# Side-chain swaps in a minibinder against a WYL domain-containing protein

The target is a WYL domain-containing protein from Bacillota.

Target sequence: MLRVSNQKDNNDDIKIKRLYADDVGICGKVIIIQNAMNKNVNVKIRYNSKQEILNKEIPPVKIVKFIDKNLFYLISIENGELAYYRINRIIDIKLTKTKSIVSDEDLKLLDIFDYGYHICNRH

Starting minibinder: MRKEIFRKIKPNEADKANLEILKKAIELGGDVTFRSVEKNGYPVAFEFTASLDEEAYEELLELIKRQ

Backbone model:
């Protein structure tokens, strides 16, 4: 069962820091992600997938934690679909000033995280 | 004129001072990048840069000095 934290709340920020108490790298990336979500702006990331290094500008929409592991994901919506980025695989992250453009209809995709939904096989 | 701050952060240390500097740089409207410095596939340090206007830069420097 997927347990998710809503990263738009200050209480979630405190919980993230406690879970990563001595991992300043994760905390630094989360600080940038949270600020981008609050300002509704994109982030530019360099990301280490299993197959290649990706360079992307993405709208951050949520941070989630998988129940079964101590793993945090940045969730984006790209071309009408959820995209998942493991935060520890983000090599570089830059806060941009480019407004995130995600429709209200597409934001409903995030509803799966509100119901304790198990994460499907996504990488 | 835009001024730049650079901070290097060691992995696995709770460096709240540098995280607070990062938060302040963002609050002051800085253009911020955070990166992992890797060696043989492992992070050995983290870095951030912030580009700020002169007034924000001086305010951030004062915070740094008080740390």

Every structure and binding outcome here is a computer prediction, and nothing has been measured in the laboratory.

## R35K

Would the R35K mutant bind the target more weakly than the starting design, or more strongly? Probably neither; the predictions are roughly equal, and R35 stays. On the binder's second strand, R35 forms a salt bridge with target D92 but also lies near the like-charged target R46. Lysine still rests against D92, with neither charge interaction. The lost attraction and the relieved repulsion may cancel.

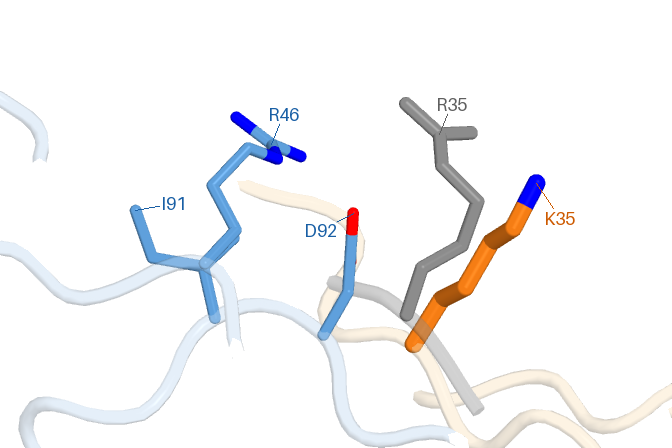
Binder swap R35K near target R46, I91 and D92, with the old side chain in gray, the new one in orange and target residues in blue. Each close-up shows one of several predicted models, with close polar atoms joined by dashes; a bond that most other predictions lack is treated as absent in the text.

## F46Y

Should the F46Y mutant be considered a downgrade from the starting design? No, it is a predicted upgrade and becomes the best design so far. On the binder's third strand, either ring lies against target V24 and G25. Tyrosine's hydroxyl finds no evident partner, and binder F34 loses touch with target I32, so the contacts do not explain the gain.

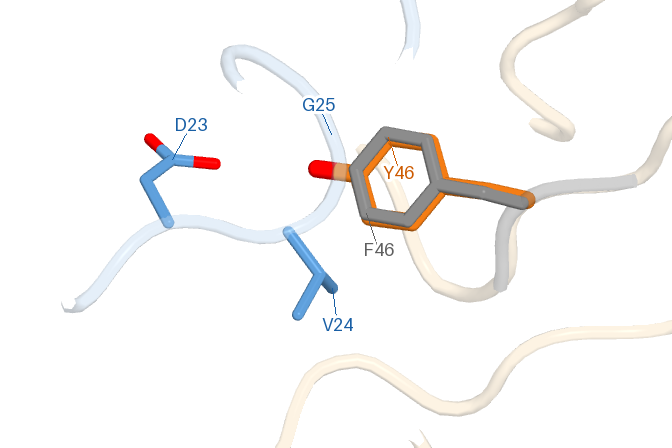
Binder swap F46Y with target D23, V24 and G25.

## R7K and D31E

Suppose someone swaps in R7K and D31E. Would that be an upgrade? No, predicted binding falls sharply, and both are dropped. Position 7, on the binder's first strand, has no lasting target contact either way. On the second strand, D31 forms a salt bridge with target K97 that the longer glutamate fails to keep. That may contribute, though the bridge also comes and goes in models that retain D31.

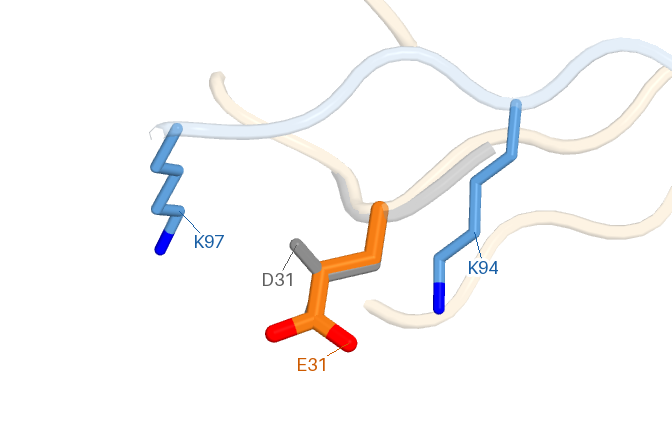
Binder swap D31E with target K94 and K97.

## I9V and F34Y

Assuming the I9V, F34Y mutant were built, would it beat the best design so far? Probably not; it is expected to fall far short. On the binder's first strand, the shorter valine no longer reaches target V24, and binder L19 loses that contact too. F34, on the second strand, lies against target G25, G28 and K29, while tyrosine gives up G25 and touches I32. Looser packing around V24 and G25 is a plausible cause, but either swap could be responsible.

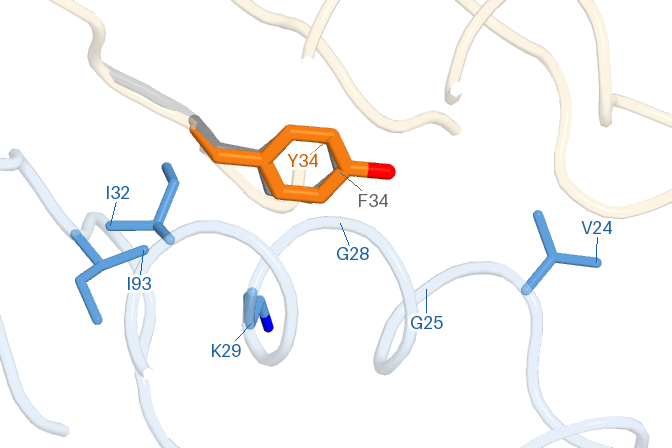
Binder swap F34Y with target V24, G25, G28, K29, I32 and I93.

## E13Q and F34L

Would a mutant with E13Q and F34L bind more weakly or more strongly? Much more weakly, the prediction says, so neither is kept. The binder's loop residue E13 only grazes target D22, and glutamine makes no consistent contact. Leucine at 34 keeps the backbone hydrogen bond to target I93 but, like tyrosine, trades G25 for I32. Glycines leave a helix face exposed, and a flat phenyl ring may cover it better than a branched side chain.

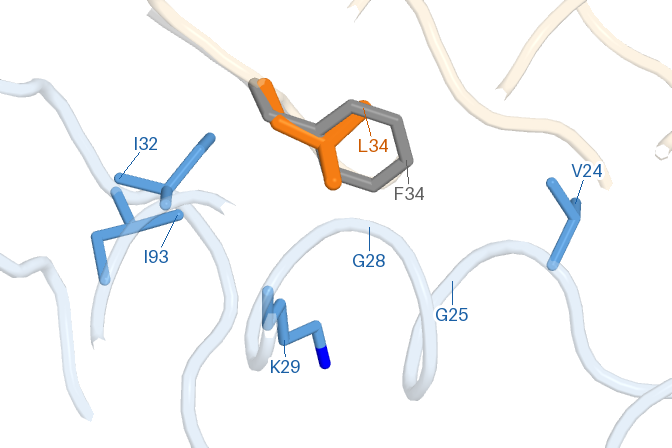
Binder swap F34L with target V24, G25, G28, K29, I32 and I93.

## L19D and E38R

Does the L19D, E38R mutant count as a downgrade? Yes, a severe one in the prediction, and it is set aside. L19, on the binder's first helix, nestles against target V24, C27 and I31, whereas aspartate reaches only I31. At 38, on the second strand, arginine loses a faint contact with target I91, and binder T33 also parts from target K94. Placing a short, charged side chain on a hydrophobic patch seems the likelier problem.

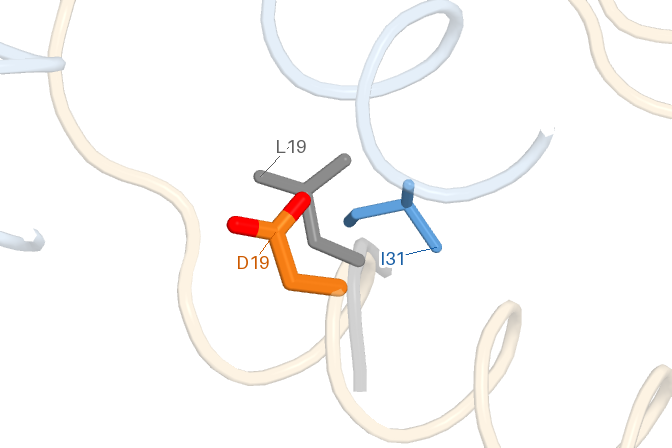
Binder swap L19D with target I31, the old binder laid onto the new pose.

## K10R

Suppose K10R is swapped in. Would binding improve? No, it is predicted to be a wash, and K10 stays. This binder loop position just brushes target V24 with either residue. Both are long and positively charged, so little changes, although binder L19 slips off target C27.

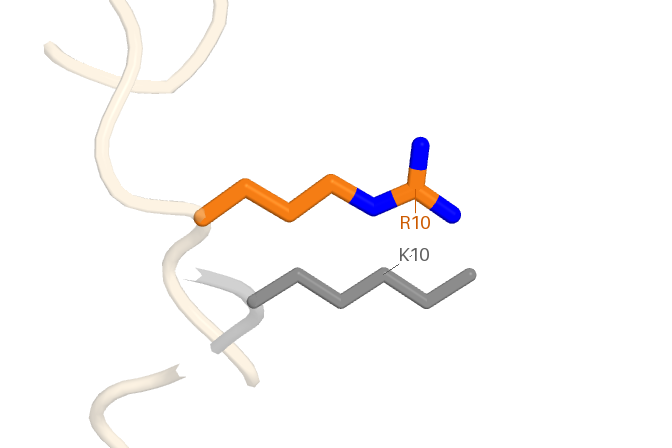
Binder swap K10R, with no target residue close enough to be drawn.

## N12G and E13K

If the N12G, E13K mutant were made, would it outdo the best design so far? Most likely, yes; predicted binding improves, and both swaps carry forward. In the binder's loop, N12 hardly meets target V24, but G12 makes a backbone hydrogen bond with it. K13 settles against target D22, and binder A14 gains a backbone hydrogen bond to that same residue. Glycine's flexibility may let the loop approach, while lysine should suit an acidic neighbor better than glutamate does. Their contributions cannot be separated.

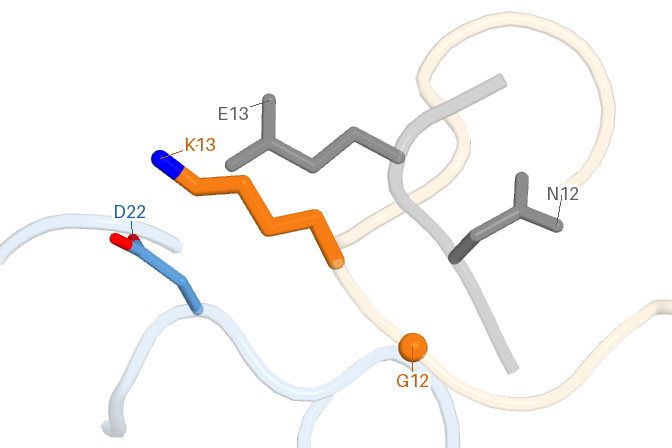
Binder swaps E13K and N12G with target D22, the old binder laid onto the new pose.

## D31L and R35A

Would D31L with R35A weaken binding or strengthen it? Weaken it, according to the prediction, so the pair is discarded. Both sit on the binder's second strand. D31 has no stable contact at this stage, and leucine leans on target K97. Alanine at 35 still touches target D92. Removing charges opposite these oppositely charged target residues may matter, but the contacts show no clear cause.

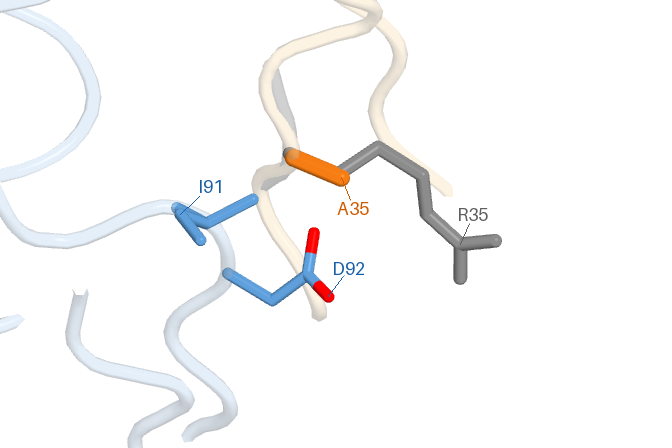
Binder swap R35A with target I91 and D92.

## I9L and K23Q

Is the I9L, K23Q mutant a step down from the best design so far? No, it is a predicted step up and takes over that role. Leucine on the binder's first strand keeps the contact with target V24. On the first helix, K23 rests on target I31, whereas glutamine forms a hydrogen bond with target N35. Amide side chains pair well, which could explain the gain, though I9L may share the credit.

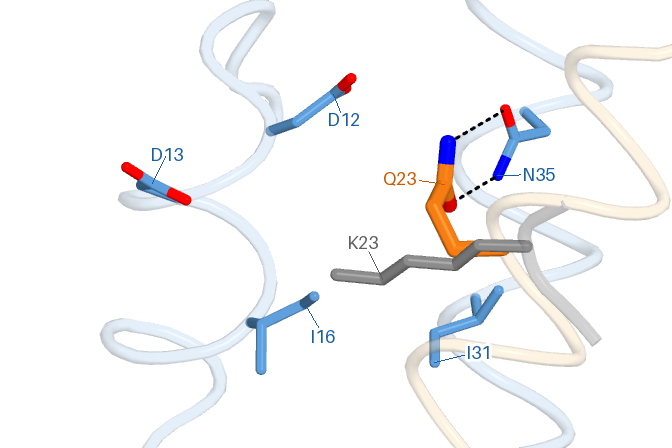
Binder swap K23Q with target D12, D13, I16, I31 and N35.

## E27R

Suppose someone introduces E27R. Would that be an upgrade? No, predicted binding is about level, and E27 remains. Neither residue at this position on the binder's first helix holds a contact with the target, which is presumably why reversing the charge matters so little.

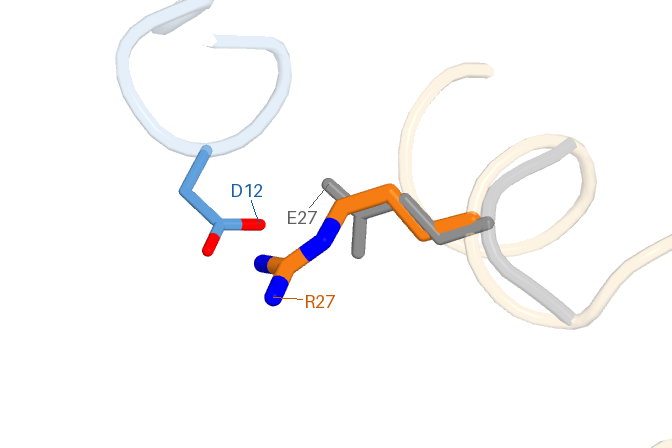
Binder swap E27R with target D12.

## G12F and F34S

Assuming the G12F, F34S mutant were built, would it come out ahead? Probably not; it is predicted to trail by a wide margin. Phenylalanine at 12 only skims target D22, and the binder loop loses its backbone hydrogen bonds to target V24 and D22. Serine at 34 keeps the backbone link to target I93 but leaves G25, G28 and K29. Crowding the loop and removing the ring could each be costly.

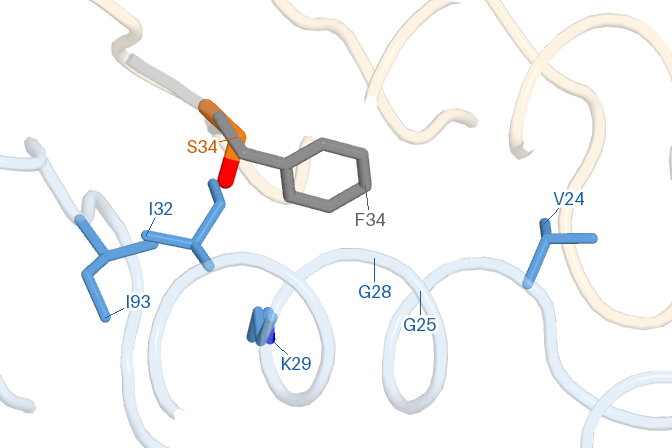
Binder swap F34S with target V24, G25, G28, K29, I32 and I93.

## L22I and Y46L

Would the L22I, Y46L mutant hold the target more loosely or more tightly? Far more loosely, by prediction, and it goes no further. On the binder's first helix, isoleucine keeps target I31 but loses G28. Leucine at 46 still touches target V24 and G25, yet binder L9 and L19 both come away from V24. Shape appears to matter here as well as hydrophobicity.

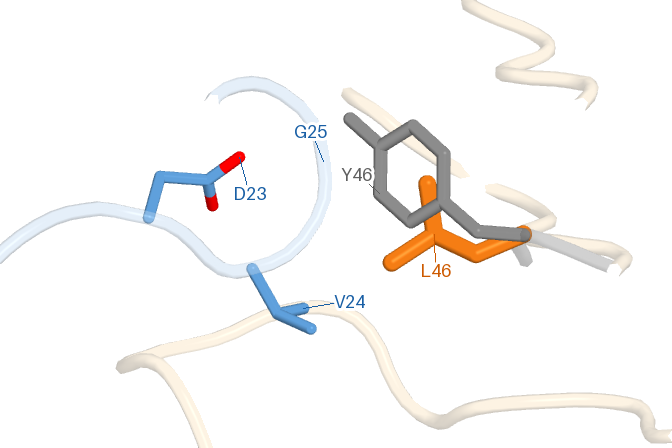
Binder swap Y46L with target D23, V24 and G25.

## L9V and S36G

Should L9V with S36G be regarded as a downgrade? Yes, a large predicted one, and neither is retained. Binder V9 does touch target V24 this time. On the second strand, glycine preserves the backbone hydrogen bond to target I91 but loses serine's packing against it. Binder A14 also loses its bond to target D22. Glycine may loosen the strand, and valine may fill its space less well.

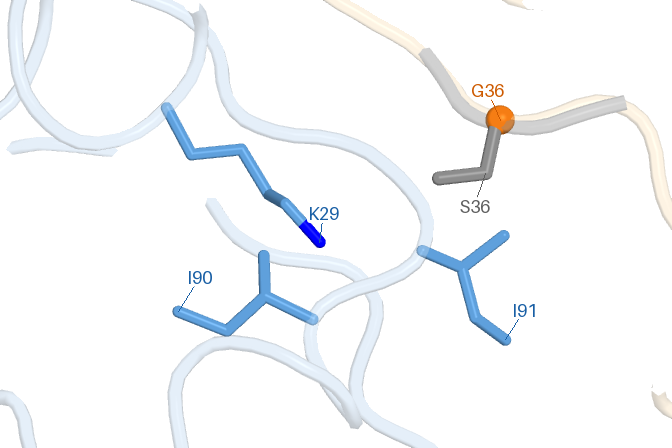
Binder swap S36G with target K29, I90 and I91.

## I26V and V32I

Suppose I26V and V32I are swapped in together. Would that help? No, predicted binding declines, and both are left behind. I26, on the binder's first helix, spans target I32, N35 and L95. Valine keeps N35 and gains a backbone hydrogen bond to target K39, but loses I32 and L95. On the second strand, binder position 32 keeps its contacts, so the shorter reach at 26 is the likelier cause.

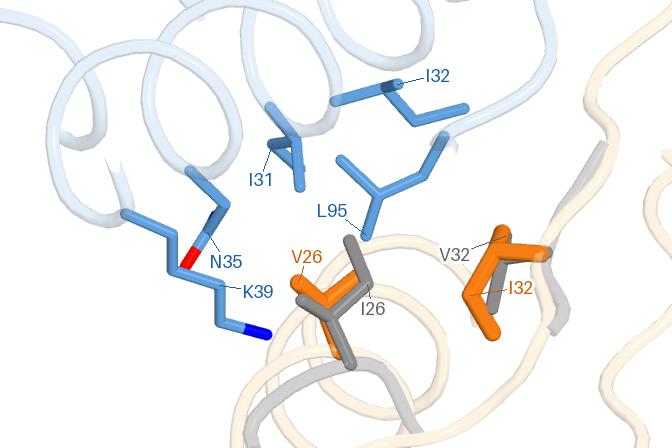
Binder swaps I26V and V32I with target I31, I32, N35, K39 and L95.

## E20F and F34E

If the E20F, F34E mutant were made, would it beat the best design so far? Probably not; the prediction puts it far behind. On the binder's first helix, position 20 loses a marginal contact with target I16. Glutamate at 34 gains a salt bridge and a hydrogen bond with target K29 but leaves G25. The binder loop's backbone bonds to target V24 and D22 also disappear. The new polar contacts apparently cannot replace the ring's packing, though E20F may contribute.

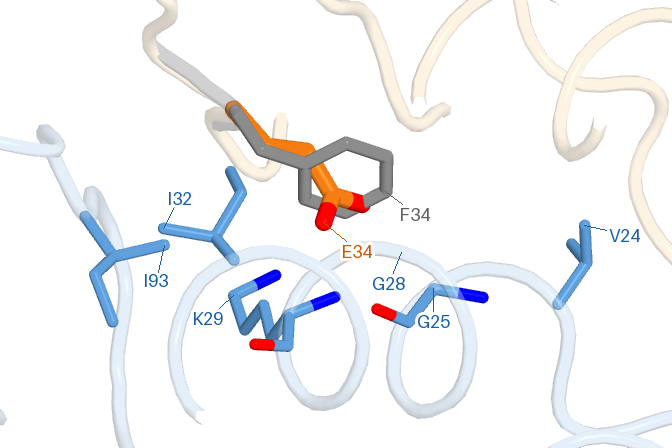
Binder swap F34E with target V24, G25, G28, K29, I32 and I93.

## I26E and Y46R

Would the I26E, Y46R mutant bind more weakly or more strongly? Much more weakly, in the prediction, and it is not adopted. The model cannot place this binder reliably, so its contacts are unknown. Binder I26 normally meets target I32, N35 and L95, and binder Y46 covers target V24 and G25. Charges probably suit neither of these largely nonpolar sites.

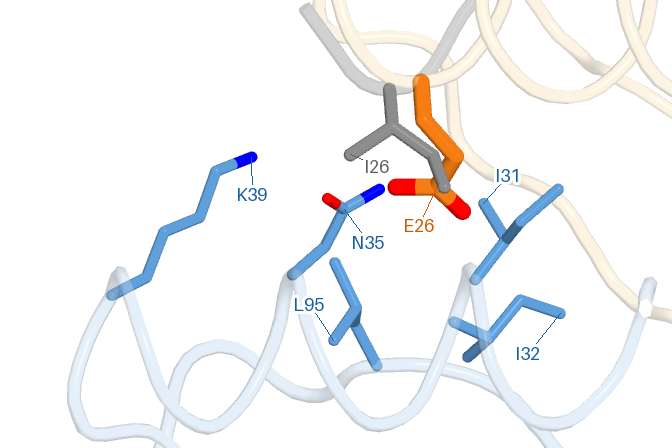
Binder swap I26E with target I31, I32, N35, K39 and L95.

## The resulting design and what the target favors

The best design overall carries I9L, N12G, E13K, K23Q and F46Y. It is predicted to bind far better than the starting design, with a confidently modelled interface.

Final sequence: MRKEIFRKLKPGKADKANLEILQKAIELGGDVTFRSVEKNGYPVAYEFTASLDEEAYEELLELIKRQ

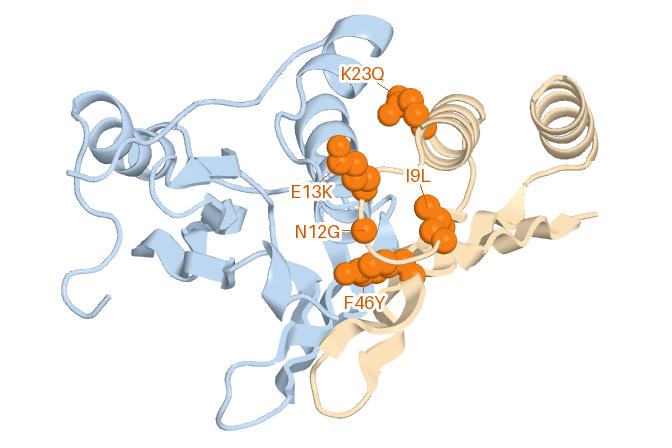
The whole final complex, with the target in pale blue, the binder in pale orange and the side chains that differ from the start as orange spheres.

The predictions favor hydrophobic cover for the target's helix around V24, G25, G28, I31 and I32. Binder L9, L19, L22 and I26 supply aliphatic side chains, while F34 and Y46 lay rings over the glycines. Every replacement of F34 loses G25 and fares much worse, though each comes with a second swap.

They also favor backbone pairing, with binder V32, F34 and S36 bonded to target L95, I93 and I91. At the edges, the preferred combination is glycine at binder position 12 with lysine at 13, beside target V24 and D22, and glutamine at 23, facing target N35. Binder positions 10 and 35 accept lysine or arginine, and 27 accepts either charge.

The changes to avoid, on these predictions, are charges in the hydrophobic patch, smaller or reshaped packing residues, bulk at binder position 12 and glycine in the pairing strand. Because those lessons come from paired swaps, each is an inference.